Reading a Helical Interface on a Sigma-70 Factor, Step by Step

How does a small protein hold a helical surface where greasy aromatic rings sit among acids and bases? The rings call for close, water-excluding contact, while the charges call for partners of opposite sign, and one binder helix may have to supply both. All the structures and outcomes below, whether gains, losses or ties, are computational estimates, not measurements. Whether any design really binds is unknown.

The target is an RNA polymerase sigma-70 factor of the ECF subfamily, from Chitinophaga terrae (possibly one domain of it): MDQLLLGVKNNEEPAFEQVYKLKREKVLAFFYKKTRSVDDAADLMQSVFFRFWKYRHTIDVYATIDQHLFQLAKHVYIDYLRTSKRHANEPIEAHEFPADENNYDYLERESVLYHLKSEAPLNQRIFLLNKLHGYSYQQIAHLLSMPVKSIDNYINKTLKRLRKKLN

The binder is a 76-residue minibinder, and its starting sequence is: SYWLEDLEEMYERVKSGDKNIDLEEVRFVAKSSQFGVDEKERLANKPEMSKKELKSFKKKLKKQKKMVETLLKVLQ

Backbone model:
Amino acid sequence: MDQLLLGVKNNEEPAFEQVYKLKREKVLAFFYKKTRSVDDAADLMQSVFFRFWKYRHTIDVYATIDQHLFQLAKHVYIDYLRTSKRHANEPIEAHEFPADENNYDYLERESVLYHLKSEAPLNQRIFLLNKLHGYSYQQIAHLLSMPVKSIDNYINKTLKRLRKKLN
Amino acid sequence: SYWLEDLEEMYERVKSGDKNIDLEEVRFVAKSSQFGVDEKERLANKPEMSKKELKSFKKKLKKQKKMVETLLKVLQ
Repeated sequence: MDQLLLGVKNNEEPAFEQVYKLKREKVLAFFYKKTRSVDDAADLMQSVFFRFWKYRHTIDVYATIDQHLFQLAKHVYIDYLRTSKRHANEPIEAHEFPADENNYDYLERESVLYHLKSEAPLNQRIFLLNKLHGYSYQQIAHLLSMPVKSIDNYINKTLKRLRKKLN
Repeated sequence: SYWLEDLEEMYERVKSGDKNIDLEEVRFVAKSSQFGVDEKERLANKPEMSKKELKSFKKKLKKQKKMVETLLKVLQ
């Protein structure tokens, strides 16, 4: 269990500040390498930490800080490419963003997060690990010591219930 | 960018006197944006930008600092 992640999840601002201090240069370097613009890289890095805090209640404390931050970095960079004319035509490498099953639109909708709270705790955890934090079914199965088939079943059942509620 | 849109939106709501404003949300946006401002100030001292890039960077940064300062004053 990561103590800094636990602190952030529990609304402790000093824990968030520590994560920022530990990781800001690594996240900045990631975006500078991709954009070659200090201004854009700084803005993209800040968007990652802004989302990290905003969605802190969804943190899995048994995952890593880097997993949470760099999944957010992937989201932020995709949004940058889609909204920036200077970078709109750059190809997105499939191995950098490997899973279309990680549908980012689900987690930018407040009603999805609201209705997810009515699910059993395990269902919420599995759904967030996959749909918010970008873990593959295999990674979740390993993390939770569960069969991959069970992860697939939990996710599909949760999706079905959420779709009924989001009409 | 996500954080810049939220900073600008919150700034405009504060300036317009929006009565539905949540001070905890204002605090979140102000503090989070201050981290970004501080990082940009650090980067402005590095020689990696051209003169043209640095001028544009500083102009944007000044505007962002004013927005953050305005939000922080609401919290006092």

On the target, F16, Y20, F50 and W53 offer rings, E13, E17, D39 and D43 carry negative charge, and R24 is positive. In the starting model, the binder's W3 (helix 1) and F28 and F35 (helix 2) lie against the rings, while its K31, K40 and K60 pair with the acids.

1. What happens when E39->Y, in the middle of helix 2, is combined with S56->A in helix 3? The pair is expected to enhance affinity and becomes the best design so far. E39 had a salt bridge with the target's R24 and touched M45. Y39 gives up that bridge but lies against Y20, R24, L28 and M45. The broad aromatic ring probably suits this mixed patch, though the mutations were made together. Residue 56 has no lasting contact either way.

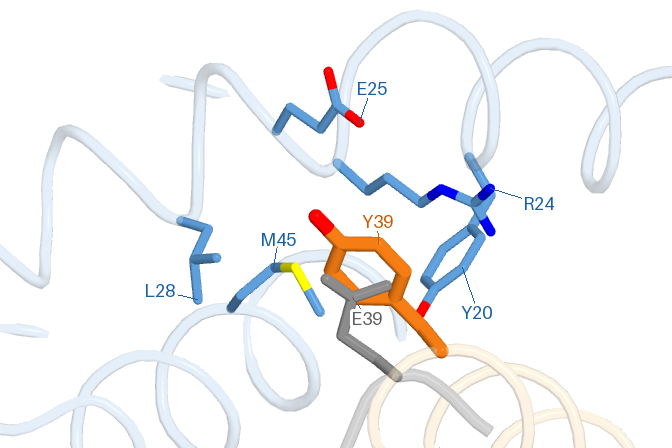
The E39->Y mutation with target residues Y20, R24, E25, L28 and M45; the old side chain is gray, the new one orange and the target blue. Dashes in these pictures mark polar contacts in a single prediction; the text follows the consensus of the predictions, so the two can differ.

2. Does it matter if D6->E in helix 1 and Q64->M in helix 3 are made together? Predicted affinity is essentially unchanged, so the best design so far stays. E6 keeps both the negative charge and the contact with the target's F50, and residue 64 only grazes D43 before and after. The likeness of the two acids probably explains the tie at position 6.

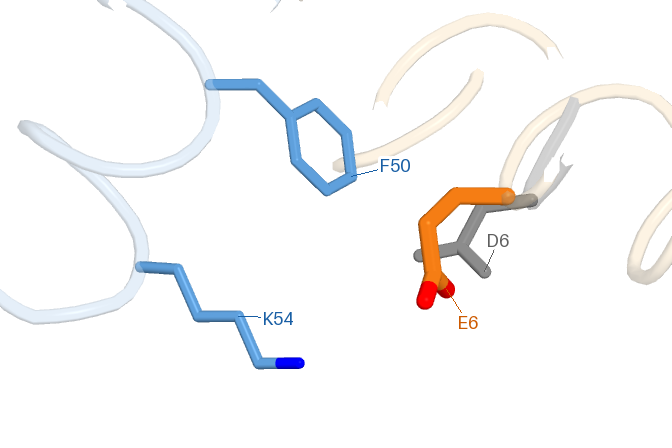
The D6->E mutation, with target residues F50 and K54.

3. How does the design respond to F57->H/Q64->L, both in helix 3? It scores below the best design so far, and the pair is dropped. F57 rested on the target's D39, whereas H57 only brushes it. L64 loses the slight touch on D43, and W3 loses its hydrogen bond to the D43 backbone. The smaller, more polar histidine may fill the space less well, but the two mutations are not separated.

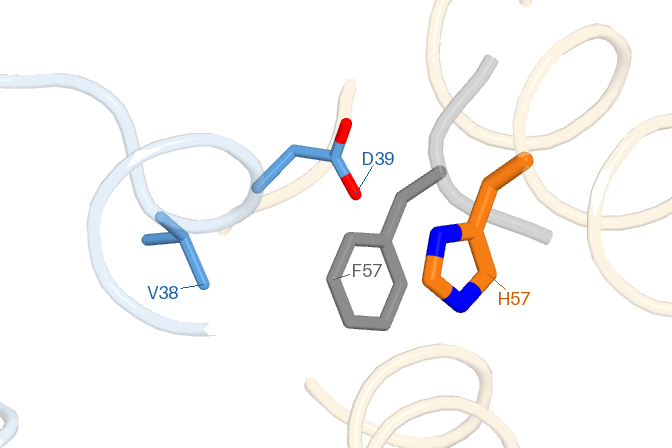
The F57->H mutation, with target residues V38 and D39.

4. Can Y2->S, in the loop before helix 1, be paired with K40->Q in helix 2? Predicted affinity holds level, and the best design so far is kept. Y2 only skimmed the target's S47 and R51, and S2 has no lasting contact. Q40 still lies against A42 but, being uncharged, cannot keep the salt bridge with D43. W3 gains a hydrogen bond to D43, which may offset part of that loss.

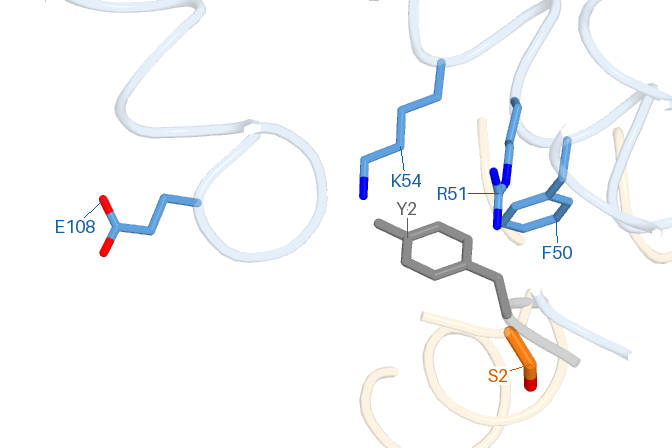
The Y2->S mutation, with target residues F50, R51, K54 and E108.

5. What do F35->I and Y39->F do together in helix 2? They are expected to reduce affinity severely, and neither is kept. F35 lay against the target's F16, E17 and Y20; I35 keeps F16 and Y20 but loses E17, along with the backbone hydrogen bond to Y20. F39 holds all of Y39's neighbors and adds E25. The reduced contact at 35 may contribute, but the pair cannot be untangled here.

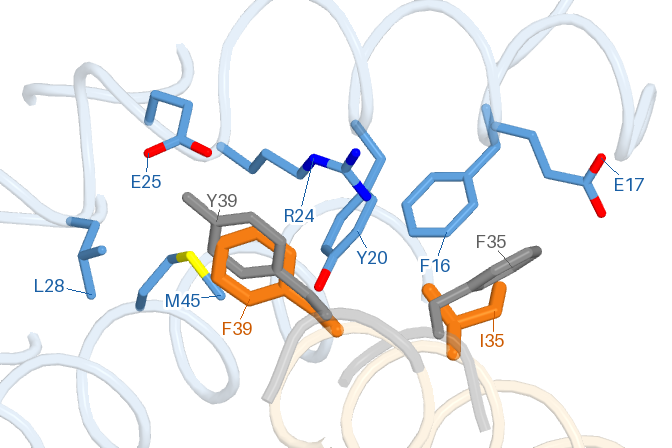
The Y39->F and F35->I mutations, with target residues F16, E17, Y20, R24, E25, L28 and M45.

6. And F35->L, made alone? Predicted affinity is higher, and L35 enters the best design so far. It still rests on the target's F16, E17 and Y20, although the backbone hydrogen bond to Y20 disappears from this model. Leucine is smaller than phenylalanine yet still greasy, so it may simply fit this spot better. Since nothing else was mutated, the gain belongs to this residue.

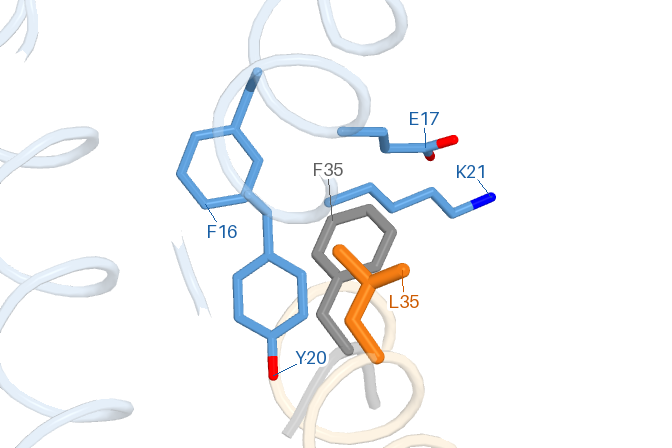
The F35->L mutation, with target residues F16, E17, Y20 and K21.

7. What follows from S33->L, a lone mutation in helix 2? The variant scores below the best design so far and is set aside. Both S33 and L33 merely graze the target's Q46, and K31 even gains a salt bridge with E17, so the contacts do not explain the drop. One possibility is that a greasy side chain gains little beside a polar glutamine.

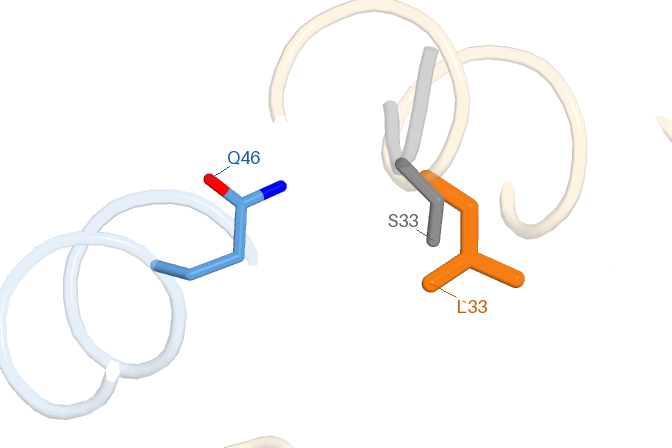
The S33->L mutation, with target residue Q46.

8. Can helix 2 take V29->P along with L43->F? The pair is expected to reduce affinity drastically, and the best design so far is unchanged. V29 lightly touched the target's F50 and L43 lay against L28; for the variant, the model offers no trustworthy placement at all. Proline commonly disrupts helices, which is a likely cause, but the effect of F43 alone remains unknown.

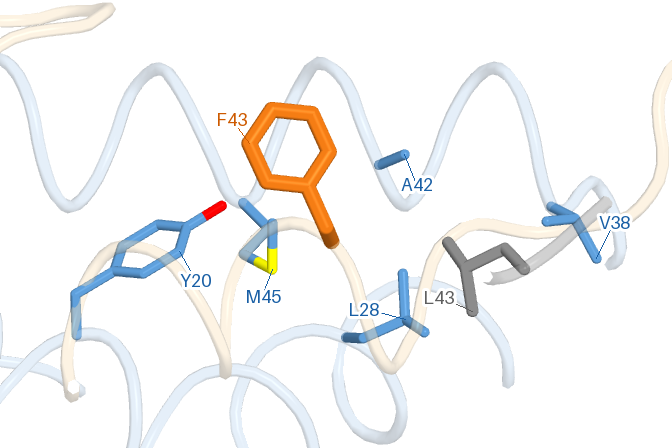
The L43->F mutation, with the variant laid onto the earlier design's pose, and target residues Y20, L28, V38, A42 and M45.

9. What do S1->Q at the binder's start and F57->R in helix 3 bring? Predicted affinity is far lower, and both are discarded. R57 forms a salt bridge with the target's D39, where F57 had rested, and Q1 skims D43 and S47. Elsewhere L35 loses F16 and M49 loses V38. The new charge pair probably does not repay those lost greasy contacts.

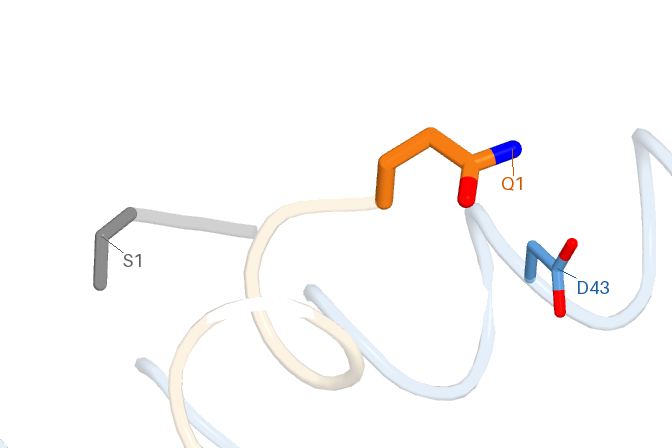
The S1->Q mutation, with the old binder laid onto the new pose, and target residue D43.

10. How does K31->I/S32->N fare on helix 2? It is expected to reduce affinity, so K31 and S32 remain. I31 only brushes the target's E13, as K31 did. N32 keeps the backbone hydrogen bond to Q46 and newly lies against F16 and F50. More contact is not always better contact: a polar asparagine may be poor company for two aromatic rings.

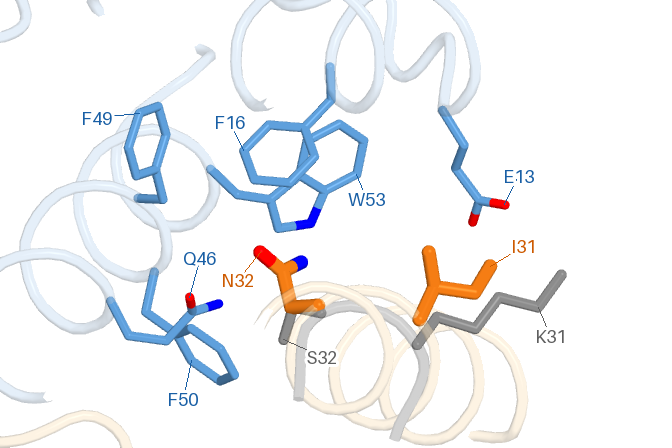
The S32->N and K31->I mutations, with target residues E13, F16, Q46, F49, F50 and W53.

11. What if D6->I in helix 1 joins F28->V, S33->L and Y39->M in helix 2? This set scores far below the best design so far, and none of it is carried on. I6 loses the target's F50, while V28, L33 and M39 keep or widen their contacts. K60 loses its salt bridge with D43. The lost contact at position 6 may matter, but four mutations at once leave the cause open.

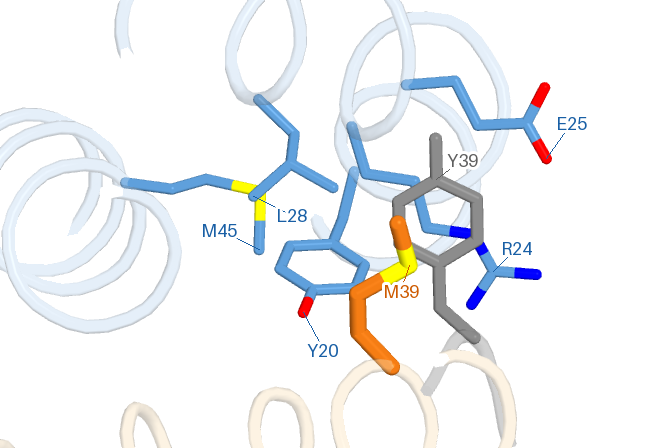
The Y39->M mutation, with target residues Y20, R24, E25, L28 and M45.

12. What comes of D6->E in helix 1, E24->Y and F28->H in helix 2, and F57->W in helix 3? Predicted affinity is lower, and the best design so far stands. E24 sat near the like-charged E13 of the target; Y24 instead hydrogen-bonds to N11. H28 bonds to R56 but loses F50, E6 keeps F50, and W57 keeps D39. The whole pose shifts, and L43 loses L28, so no single mutation can be blamed.

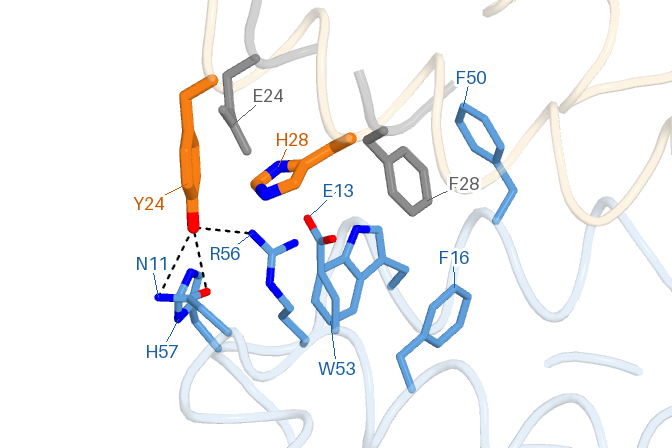
The F28->H and E24->Y mutations, with target residues N11, E13, F16, F50, W53, R56 and H57.

13. What does Y2->S do when its partner is R42->K in helix 2? The pair is expected to enhance affinity, and both become part of the best design so far. Residue 2 touches the target only lightly before and after, giving up Y80. K42 keeps the positive charge that sits uneasily near R24. The contacts do not account for the gain.

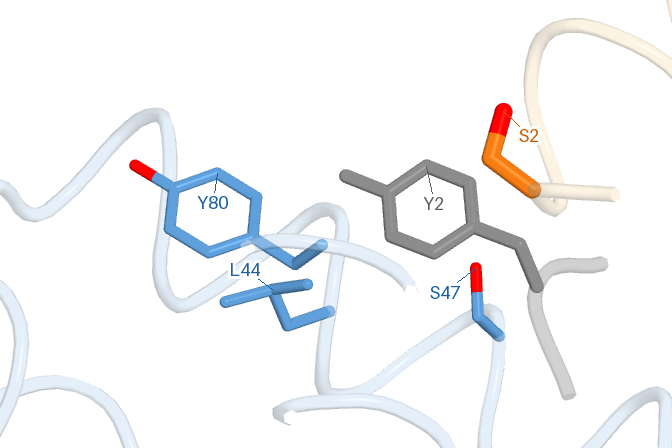
The Y2->S mutation, with target residues L44, S47 and Y80.

14. Do S1->D at the binder's start and K31->R in helix 2 change the picture? Predicted affinity stays put, and neither is adopted. D1 gains a salt bridge with the target's K54 and a hydrogen bond to Y55, and R31 bridges both E13 and E17 where K31 reached only E13. L43, however, loses V38. Charge pairs on an exposed surface often add little, because water must be stripped from both partners, and that may be the case here.

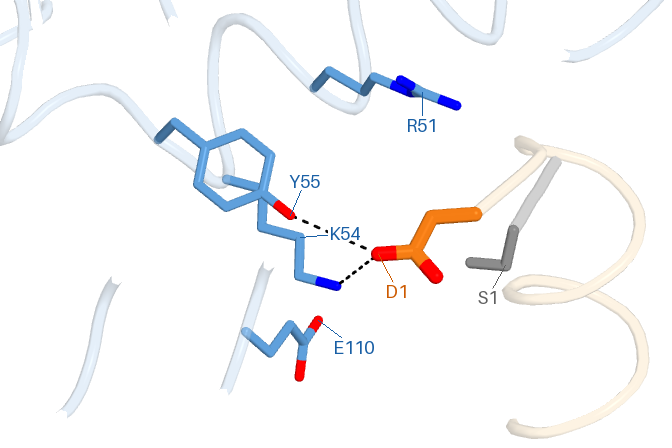
The S1->D mutation, with target residues R51, K54, Y55 and E110.

15. What is the effect of G36->I in helix 2 with K60->N in helix 3? The variant scores below the best design so far, and G36 and K60 are retained. I36 gains firmer contact with the target's Q46. N60 keeps a hydrogen bond to D39 but, lacking charge, loses the salt bridges with D39 and D43. That loss may contribute, though the mutations came together.

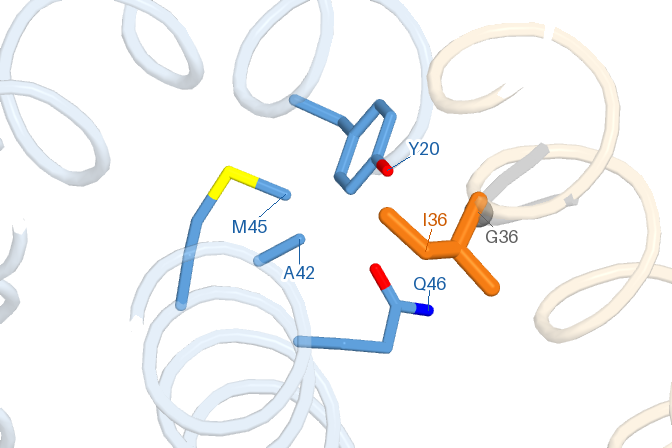
The G36->I mutation, with target residues Y20, A42, M45 and Q46.

16. Where does F28->M/K31->L/S32->V in helix 2, with A56->K in helix 3, lead? Predicted affinity is higher, and all four enter the best design so far. M28 lies against the target's F50, W53 and K54. L31 trades a salt bridge with E13 for contact with E13, F16, E17 and W53. V32 reaches F16, F50 and W53 and keeps its backbone hydrogen bond to Q46. K56 has no lasting contact. Greasy side chains probably suit the rings here, but the credit is shared.

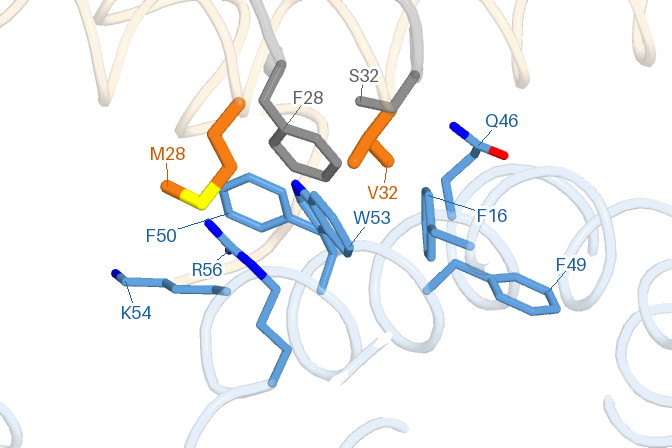
The S32->V and F28->M mutations, with target residues F16, Q46, F49, F50, W53, K54 and R56.

17. What do L4->Y in helix 1 and G36->W in helix 2 do? They are expected to reduce affinity greatly, and neither is kept. Y4, like L4, just grazes the target's D43. W36 gains a hydrogen bond to the backbone of A42 and lies against D43 and Q46, while K40 swaps its salt bridge from D43 to D39. The contacts do not explain the fall; tryptophan's bulk in place of glycine is one possible cause.

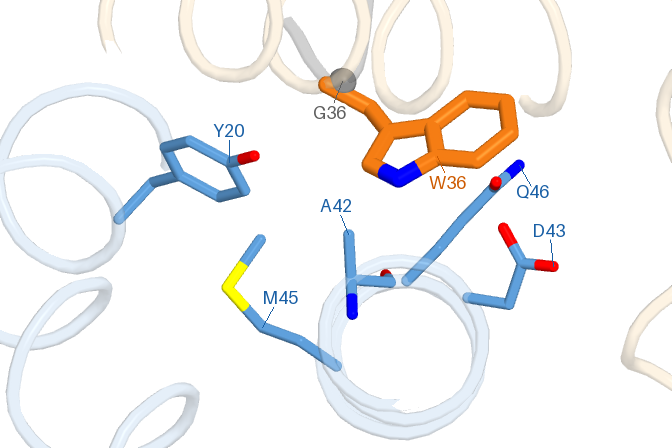
The G36->W mutation, with target residues Y20, A42, D43, M45 and Q46.

The best design overall is the one from step 16, with predicted affinity far above the start. It carries Y2->S, F28->M, K31->L, S32->V, F35->L, E39->Y, R42->K and S56->K, and its sequence is: SSWLEDLEEMYERVKSGDKNIDLEEVRMVALVSQLGVDYKEKLANKPEMSKKELKKFKKKLKKQKKMVETLLKVLQ

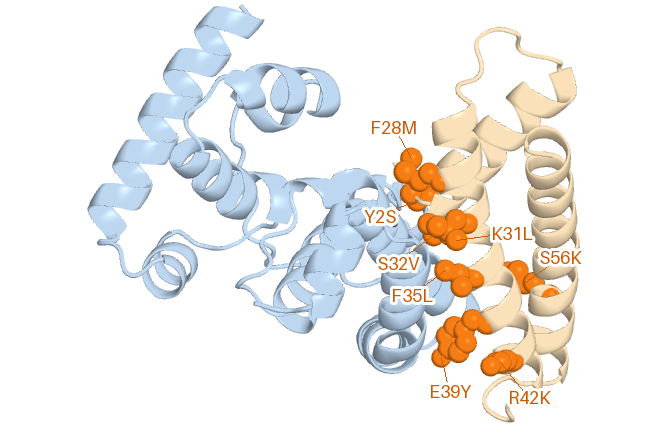
The whole final complex, with the target in pale blue, the binder in pale orange and the side chains that differ from the start as orange spheres.

What does this target want from a binder? The predictions favor a helix 2 that is greasy where it meets the rings. Position 35 gives the clearest lesson: leucine alone improves on phenylalanine, while isoleucine appears only in a pair that fails badly. Positions 28, 31 and 32 favor methionine, leucine and valine as a set, facing the target's F16, F50 and W53. Asparagine at 32 and histidine at 28 occur only in weaker combinations.

Position 39 favors tyrosine beside R24, L28 and M45; phenylalanine and methionine there come only with large predicted losses, always in company. In helix 1, W3 was never varied but lies against D43, Q46, S47 and F50 in the final model. Position 6 seems to accept either acid, while isoleucine appears only in a failed set. In helix 3, F57 beside D39 is best left alone, since histidine, arginine and tryptophan all arrive in combinations that lose, and K60 is probably worth keeping for its pairing with D39 and D43.

The predictions advise against proline in helix 2, leucine at 33, and large side chains in place of G36, though only the leucine was tested alone. Added charge pairs deserve caution too: new ones at positions 1 and 57 brought no predicted gain, and losing the one at 40, alongside Y2->S, brought no clear penalty.